# Mutational analysis of a minibinder against an Akkermansia thermonuclease family protein

The target was a thermonuclease family protein from Akkermansia.

Target sequence: MRLLLLFLLGMGVTYAETLRGIVINVVDGDTVILLEKGPEGKRTHRVQLKGIDAPEYGQAGGEEAKAYLEKLVWGETVTVQYAGVDQYGRILGLVLCGASRVNDEMVKEGWAWRYKYSTSKKLAAYESEAKAGKKGLWAEPYPISPWEWRDRKRGKEKSGSF

Starting binder sequence: MSLMSKFFRIFAEVFGGGDSINLTDEDVEQFIEVLKEMRERSGLEKEFLELEKLVEKFKNDKNNAEEILEKLKEILKKSQ

Here is the predicted structure of the unmutated complex.
Amino acid sequence: MRLLLLFLLGMGVTYAETLRGIVINVVDGDTVILLEKGPEGKRTHRVQLKGIDAPEYGQAGGEEAKAYLEKLVWGETVTVQYAGVDQYGRILGLVLCGASRVNDEMVKEGWAWRYKYSTSKKLAAYESEAKAGKKGLWAEPYPISPWEWRDRKRGKEKSGSF
Amino acid sequence: MSLMSKFFRIFAEVFGGGDSINLTDEDVEQFIEVLKEMRERSGLEKEFLELEKLVEKFKNDKNNAEEILEKLKEILKKSQ
């Protein structure tokens, strides 16, 4: 059964990488700082939860989304599955804590949207269920999405639009 | 797990074990913010202020991890 491993190495492609460490800080509802211990010492990684979008700092619901993610992962050892980084060098990944998929939990409990361009049917279903249950952010009838909030800020900076 | 238990676990993982530590100044600043939150939430104002000073010192002198750990042990003992 060494042929499968040799086949993958012969292609020179790794489709997923894994990072394991303790969550030392929760920056906001979709971003954490992870401490990795390796043979060359300890280093930190900024990890964004793939496929979701939580309210930003200063946006309504931002503190609550952060607090909920803290409840799930702060001080816990997690595994992150990822394939790449965003335009700012952040790891974009699926965060696993025990049996829990933390990205999914944030949407299921109404503390994050499915990311605007995600095609995940699972996340769409979780979001729909959270809305129907009026969970978290959905306790308000029309919460402003993080991408709409960002667009409104950008529009204000340009001035001259309504 | 209680908030204080998570705090002690995090700081023991960061400063314990004797391994070399590749923390940036930004990482250390984030720890200081955590300490300020814990100070506000605990009854151990003086102890957390002293710990904040030791972590500030760590920014410029990566050799005081043992001092930080000894202070953590004191706080843990008093928080029980």

All structures and effects on binding were computed, so they are plausible estimates rather than measurements.

## Helix 1 and the target surface around Ile24 and Trp74

When R9S/I10F was made in the starting binder, the initial reference, predicted binding fell sharply. Binder Arg9 had rested on target Ile22 and hydrogen-bonded to Thr77 and the Gly75 backbone, while binder Ile10 had nestled against target Ile24, Trp74 and Gly75. The variant could not be placed reliably. Serine may have been too short or phenylalanine too bulky, but the two effects were not separated.

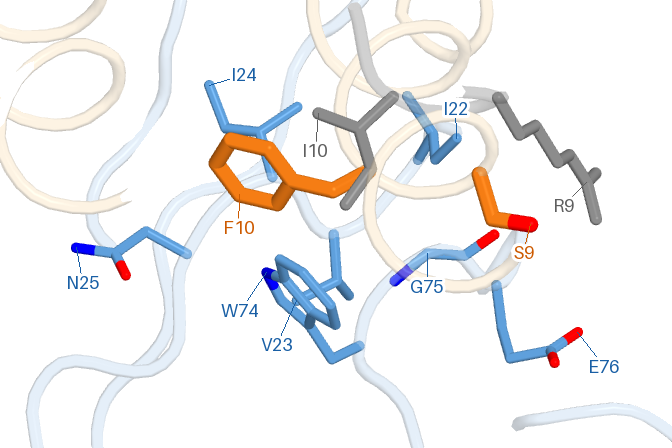
I10F and R9S overlaid on the reference pose near target Ile22, Ile24, Trp74 and Gly75, with old side chains gray, new ones orange and target residues blue. The close-ups each come from a single predicted structure, whose polar contacts are dashed; the discussion ignores those that don't recur across predictions.

Following V14A, the complex showed improved predicted binding, and this variant became the reference. Binder Ala14 kept the backbone hydrogen bond to target Lys42 but gave up valine's contact with target Ile24. Elsewhere, binder Ile10 gained contact with target Ile22, and binder Gln30 with target Ile33. The smaller side chain may have let both helices settle more favorably against the target.

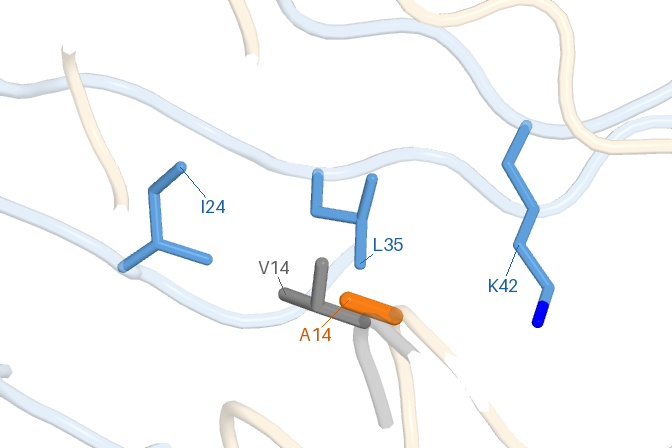
V14A beside target Ile24, Leu35 and Lys42.

K6W was predicted to underperform the reference by a wide margin. Binder Lys6 had lain along target Trp74 and formed a salt bridge with target Glu76; tryptophan kept only the ring contact. The binder loop also shifted its contacts along target Gly41 to Arg43. Lysine probably suited this site because it offers both a flexible hydrocarbon stem for the ring and a positive tip for the acid.

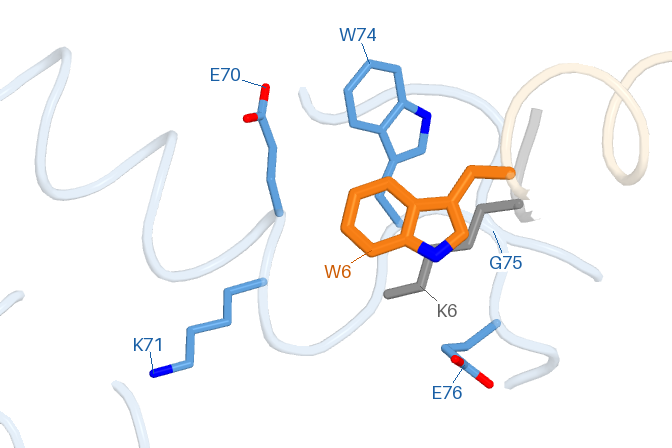
K6W near target Trp74, Gly75 and Glu76.

## The two helices and their connecting loop

With F31W in helix 2, predicted binding dropped steeply. Both the old and the new ring contacted target Ile24. Binder Met38 gained contact with target Trp74, while binder Asn22 lost its backbone hydrogen bond with target Lys42. The larger ring may have altered how the helix sat, although these contacts did not explain the size of the drop.

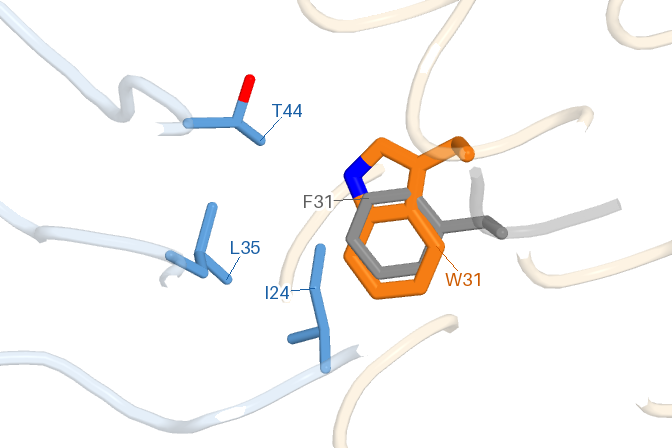
F31W beside target Ile24, Leu35 and Thr44.

After R9H/I21Q, the complex showed severely impaired predicted binding. Binder Arg9 had spanned target Ile22, the Gly75 backbone and Glu76, forming a salt bridge with the last, whereas binder Ile21 had only grazed target Lys42. No dependable bound arrangement emerged. Histidine, shorter and mostly neutral, would be unlikely to replace those interactions, though the loop mutation may also have contributed.

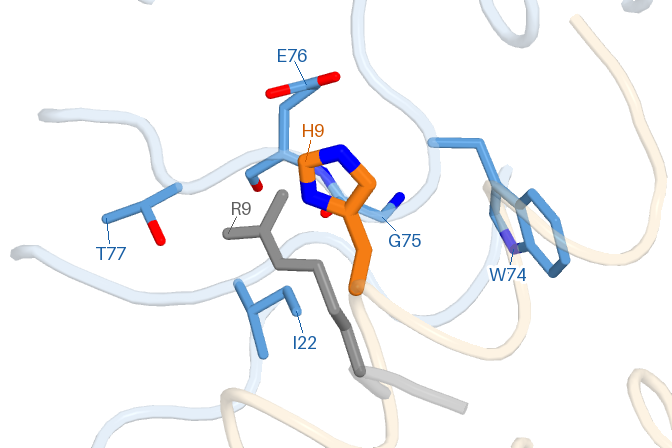
R9H overlaid on the reference pose near target Ile22, Gly75 and Glu76.

I21A/F31W/E37W ranked far below the reference in predicted binding. It removed a like-charge pairing between binder Glu37 and target Glu70, but also trimmed binder Ile21 near target Lys42 and enlarged the ring facing target Ile24. The variant's position on the target was uncertain. Because F31W had been strongly unfavorable alone, little could be inferred about the other two mutations.

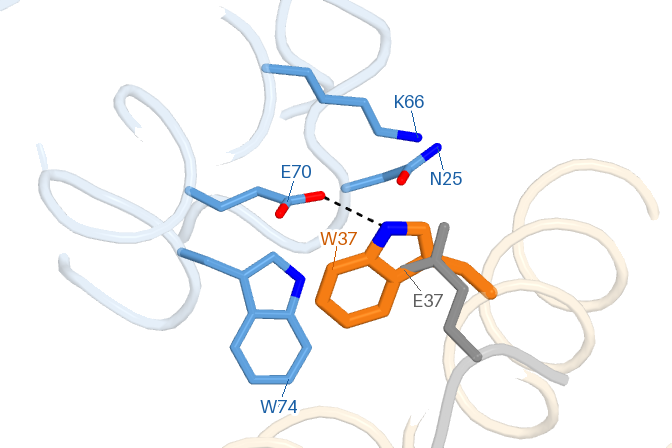
E37W near target Asn25, Lys66, Glu70 and Trp74.

When I10V/G16E/D19G was introduced, modelled binding went down greatly. Binder Ile10 had contacted target Ile22, Ile24, Trp74 and Gly75. In the loop, the backbone of binder Gly16 had hydrogen-bonded to target Lys42, and binder Asp19 had leaned on that lysine while pairing with target Lys37. No reliable complex was obtained. Reduced hydrophobic packing, a more restricted loop backbone and a lost salt bridge were all possible causes.

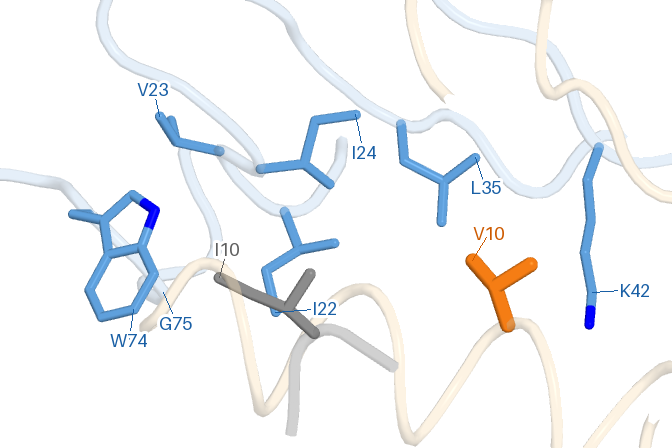
I10V overlaid on the reference pose among target Ile22, Ile24, Trp74 and Gly75.

Following F15M/E33R, predicted binding was greatly impaired. Binder Phe15 had only brushed target Lys42, as binder Glu33 had target Asn25, yet the variant found no convincing placement. Such marginal contacts did not explain the result; disturbed packing within the binder was one possibility.

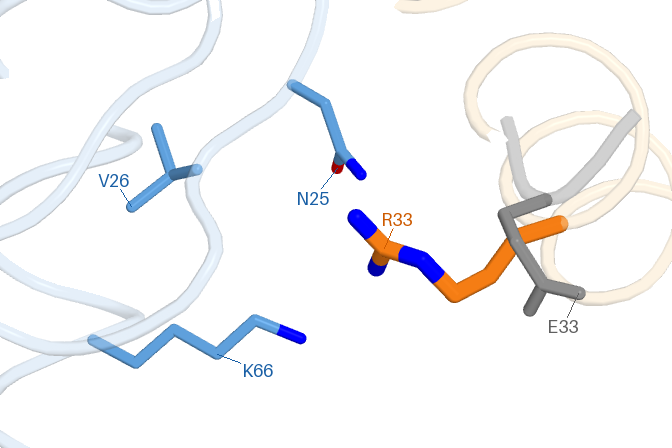
E33R overlaid on the reference pose near target Asn25, Val26 and Lys66.

R9G/D27N/F31R was predicted to fall far short of the reference. Glycine removed the side chain that had reached target Ile22, Gly75 and Glu76. Asparagine replaced the aspartate hydrogen-bonded to target Thr44, and arginine put a charge where phenylalanine had met hydrophobic target Ile24. The bound geometry was unresolved, and any of the three mutations could have contributed.

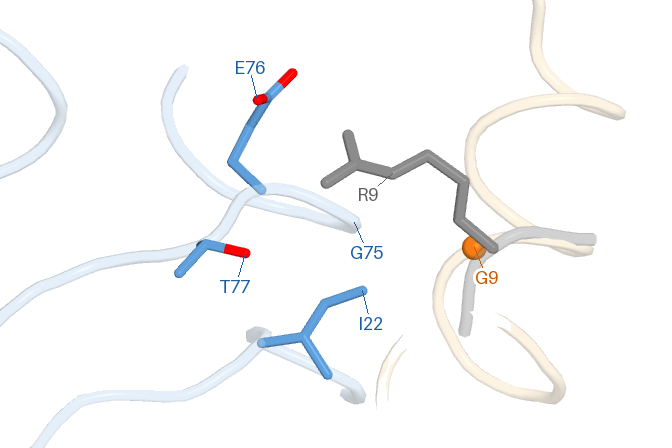
R9G overlaid on the reference pose near target Ile22, Gly75, Glu76 and Thr77.

## Charged contacts and the neighboring hydrophobic patch

With K6D, predicted binding went down. Binder Asp6 still touched target Trp74 but could not form lysine's salt bridge with target Glu76. New contacts from binder Leu23 to target Lys42 and from binder Phe31 to target Leu35 apparently did not compensate. Together with K6W, this suggested that the positive charge mattered, although the contacts did not explain why charge reversal cost less than tryptophan.

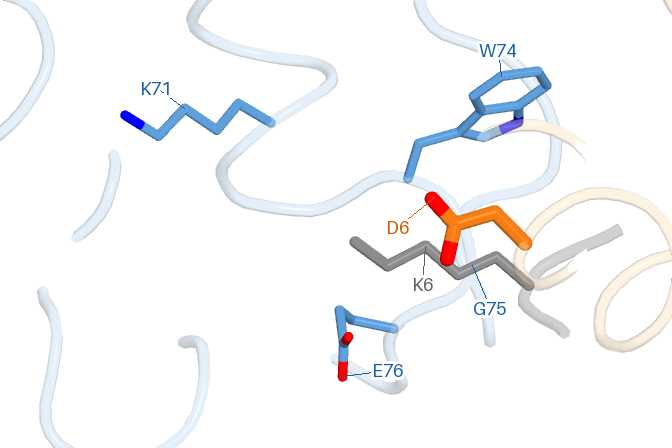
K6D near target Lys71, Trp74 and Glu76.

After E13K/F31M, the complex showed much weaker predicted binding. Binder Glu13 had lain against target Ile22 and formed a salt bridge with target Lys37, and binder Phe31 had covered target Ile24. The variant could not be positioned with confidence. The new lysine may have repelled target Lys37, and methionine may have filled the aromatic ring's place poorly, but neither was tested alone.

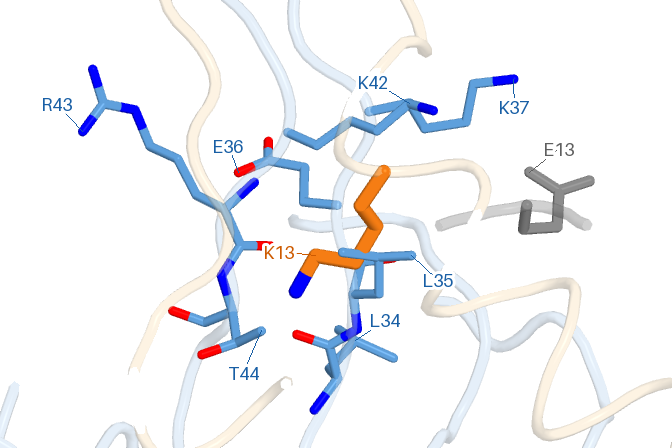
E13K overlaid on the reference pose near target Leu35, Lys37 and Lys42.

A14V/V34I/E37L underperformed the reference in the predictions. Restoring binder Val14 recovered its contact with target Ile24, while binder Ile10 lost target Ile22, reversing changes seen with V14A. Binder residue 34 moved from target Asn25 to Trp74, and binder Leu37 removed the like charge near target Glu70 without making a lasting contact. Binder Asp27 also lost its packing against target Thr44. The result was consistent with a preference for alanine at position 14, though the helix 2 mutations could have shared the cost.

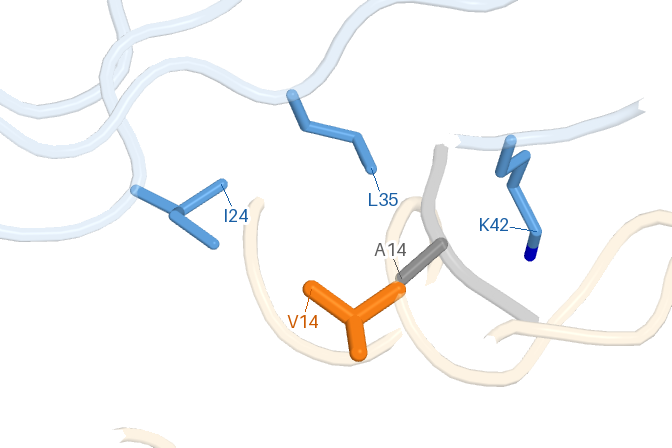
A14V beside target Ile24, Leu35 and Lys42.

## The loop facing target Lys42

When S20G/M38I was made, predicted binding declined sharply. Binder Ser20 had shared a backbone-to-backbone hydrogen bond with target Lys42, and binder Met38 had scarcely reached target Trp74. No trustworthy pose was found. Glycine can form the same bond, so added loop flexibility or a poor fit of branched isoleucine in helix 2 seemed likelier causes.

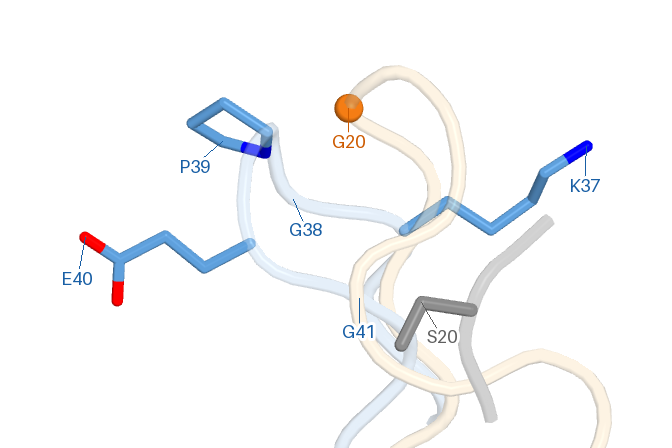
S20G overlaid on the reference pose near target Lys37, Pro39, Glu40 and Gly41.

Following G16Q alone, modelled binding was severely impaired. Binder Gly16 had hydrogen-bonded to target Lys42 through its backbone, and the variant had no well-defined bound position. Glycine allows backbone angles that other residues tolerate poorly, which may have been needed where helix 1 turned into the loop. The earlier variant containing G16E agreed with this interpretation.

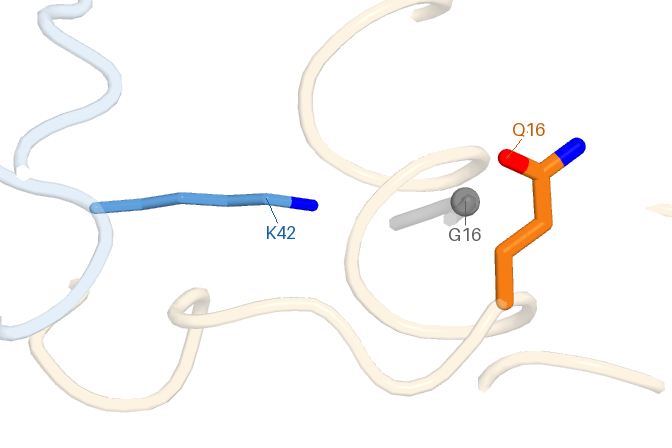
G16Q overlaid on the reference pose beside target Lys42.

## The helix 1 edge along target Trp74 and Gly75

L3M/E66K was predicted to outperform the reference and replaced it, carrying V14A forward. Binder Met3 contacted target Trp74, as leucine had, while binder residue 66 in helix 4 made no persistent target contact before or after. In the loop, binder Asp19 gained a salt bridge with target Lys42, binder Leu23 met the same lysine, and binder Asn22 reached target Gly41. These gains may have helped, but neither mutation could be credited alone. The backbone bond between binder Asn22 and target Lys42 was lost here, as in several poorer variants, so it appeared dispensable.

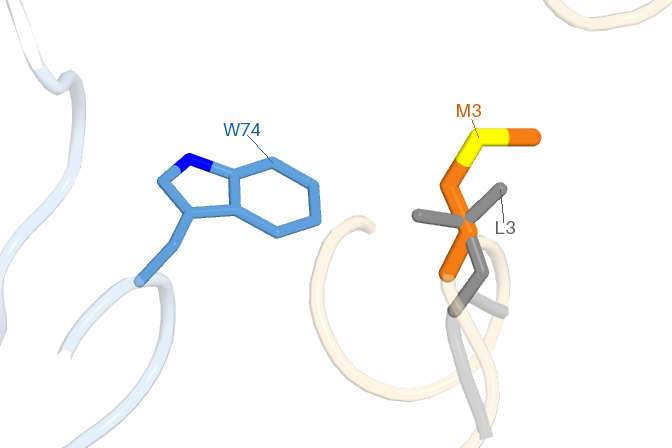
L3M beside target Trp74.

With R9K/E33I/L72A added, predicted binding went up, and all three mutations were kept. Binder Lys9 preserved the contact with target Ile22 and the hydrogen bond to the target Gly75 backbone, but not arginine's salt bridge with target Glu76. Binder Ile33, like the glutamate before it, only skimmed target Asn25, and binder Val34 lost its contact with that residue. Binder position 72 in helix 4 had no stable target contact in either form. The contacts did not account for the gain, but they suggested that position 9 could do without its salt bridge.

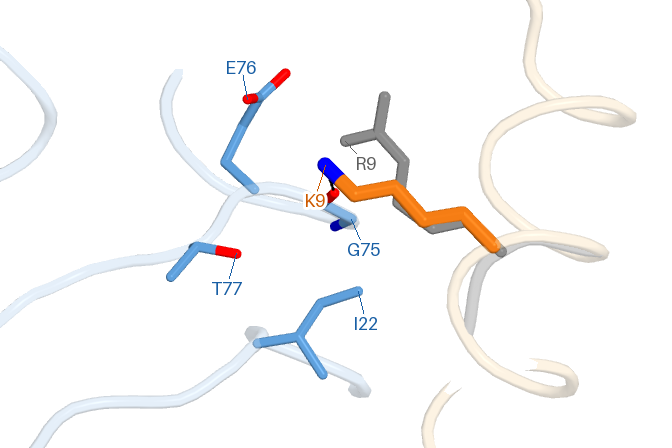
R9K near target Ile22, Gly75, Glu76 and Thr77.

## The interface as a whole

The best design carried L3M/R9K/V14A/E33I/E66K/L72A. It was predicted to bind far better than the starting binder, and its interface was modelled with confidence.

Final binder sequence: MSMMSKFFKIFAEAFGGGDSINLTDEDVEQFIIVLKEMRERSGLEKEFLELEKLVEKFKNDKNNAKEILEKAKEILKKSQ

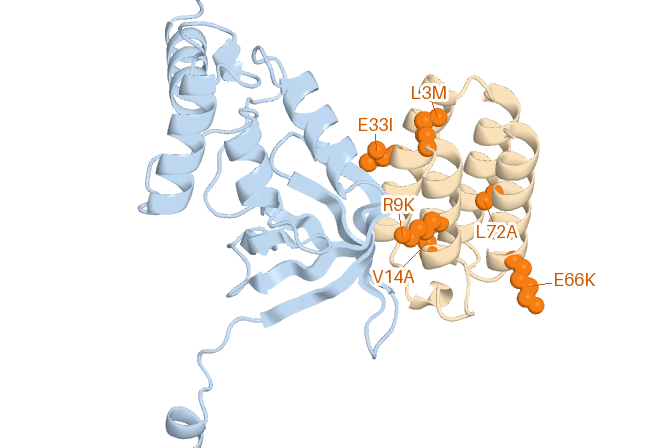
The final complex, with the target pale blue, the binder pale orange and side chains that differ from the start shown as orange spheres.

The predictions favored a binder that covered the hydrophobic surface formed by target Ile22, Ile24, Leu35 and Trp74. Binder Ile10 sat at its center, binder Phe31 lay over target Ile24 and Leu35, and binder Met3 and Met38 met target Trp74. Alanine was preferred to valine at binder position 14. Long, positive side chains suited binder positions 6 and 9, the former reaching target Trp74 and Glu76 and the latter target Ile22 and Gly75.

Around this patch, the favored design held target Lys42 with the backbones of binder Glu13, Ala14 and Gly16, the acid of binder Asp19 and the hydrophobic side chain of binder Leu23. Binder Asp27 hydrogen-bonded to target Thr44, and binder Glu37 and Arg41 paired with target Lys66 and Glu70, respectively.

The predictions argued most directly against tryptophan or aspartate at binder position 6, tryptophan at 31 and glutamine in place of Gly16. Shorter, uncharged residues at binder position 9, replacements for Ile10 and charge reversal at 13 also appeared unfavorable, though they were tested only alongside other mutations.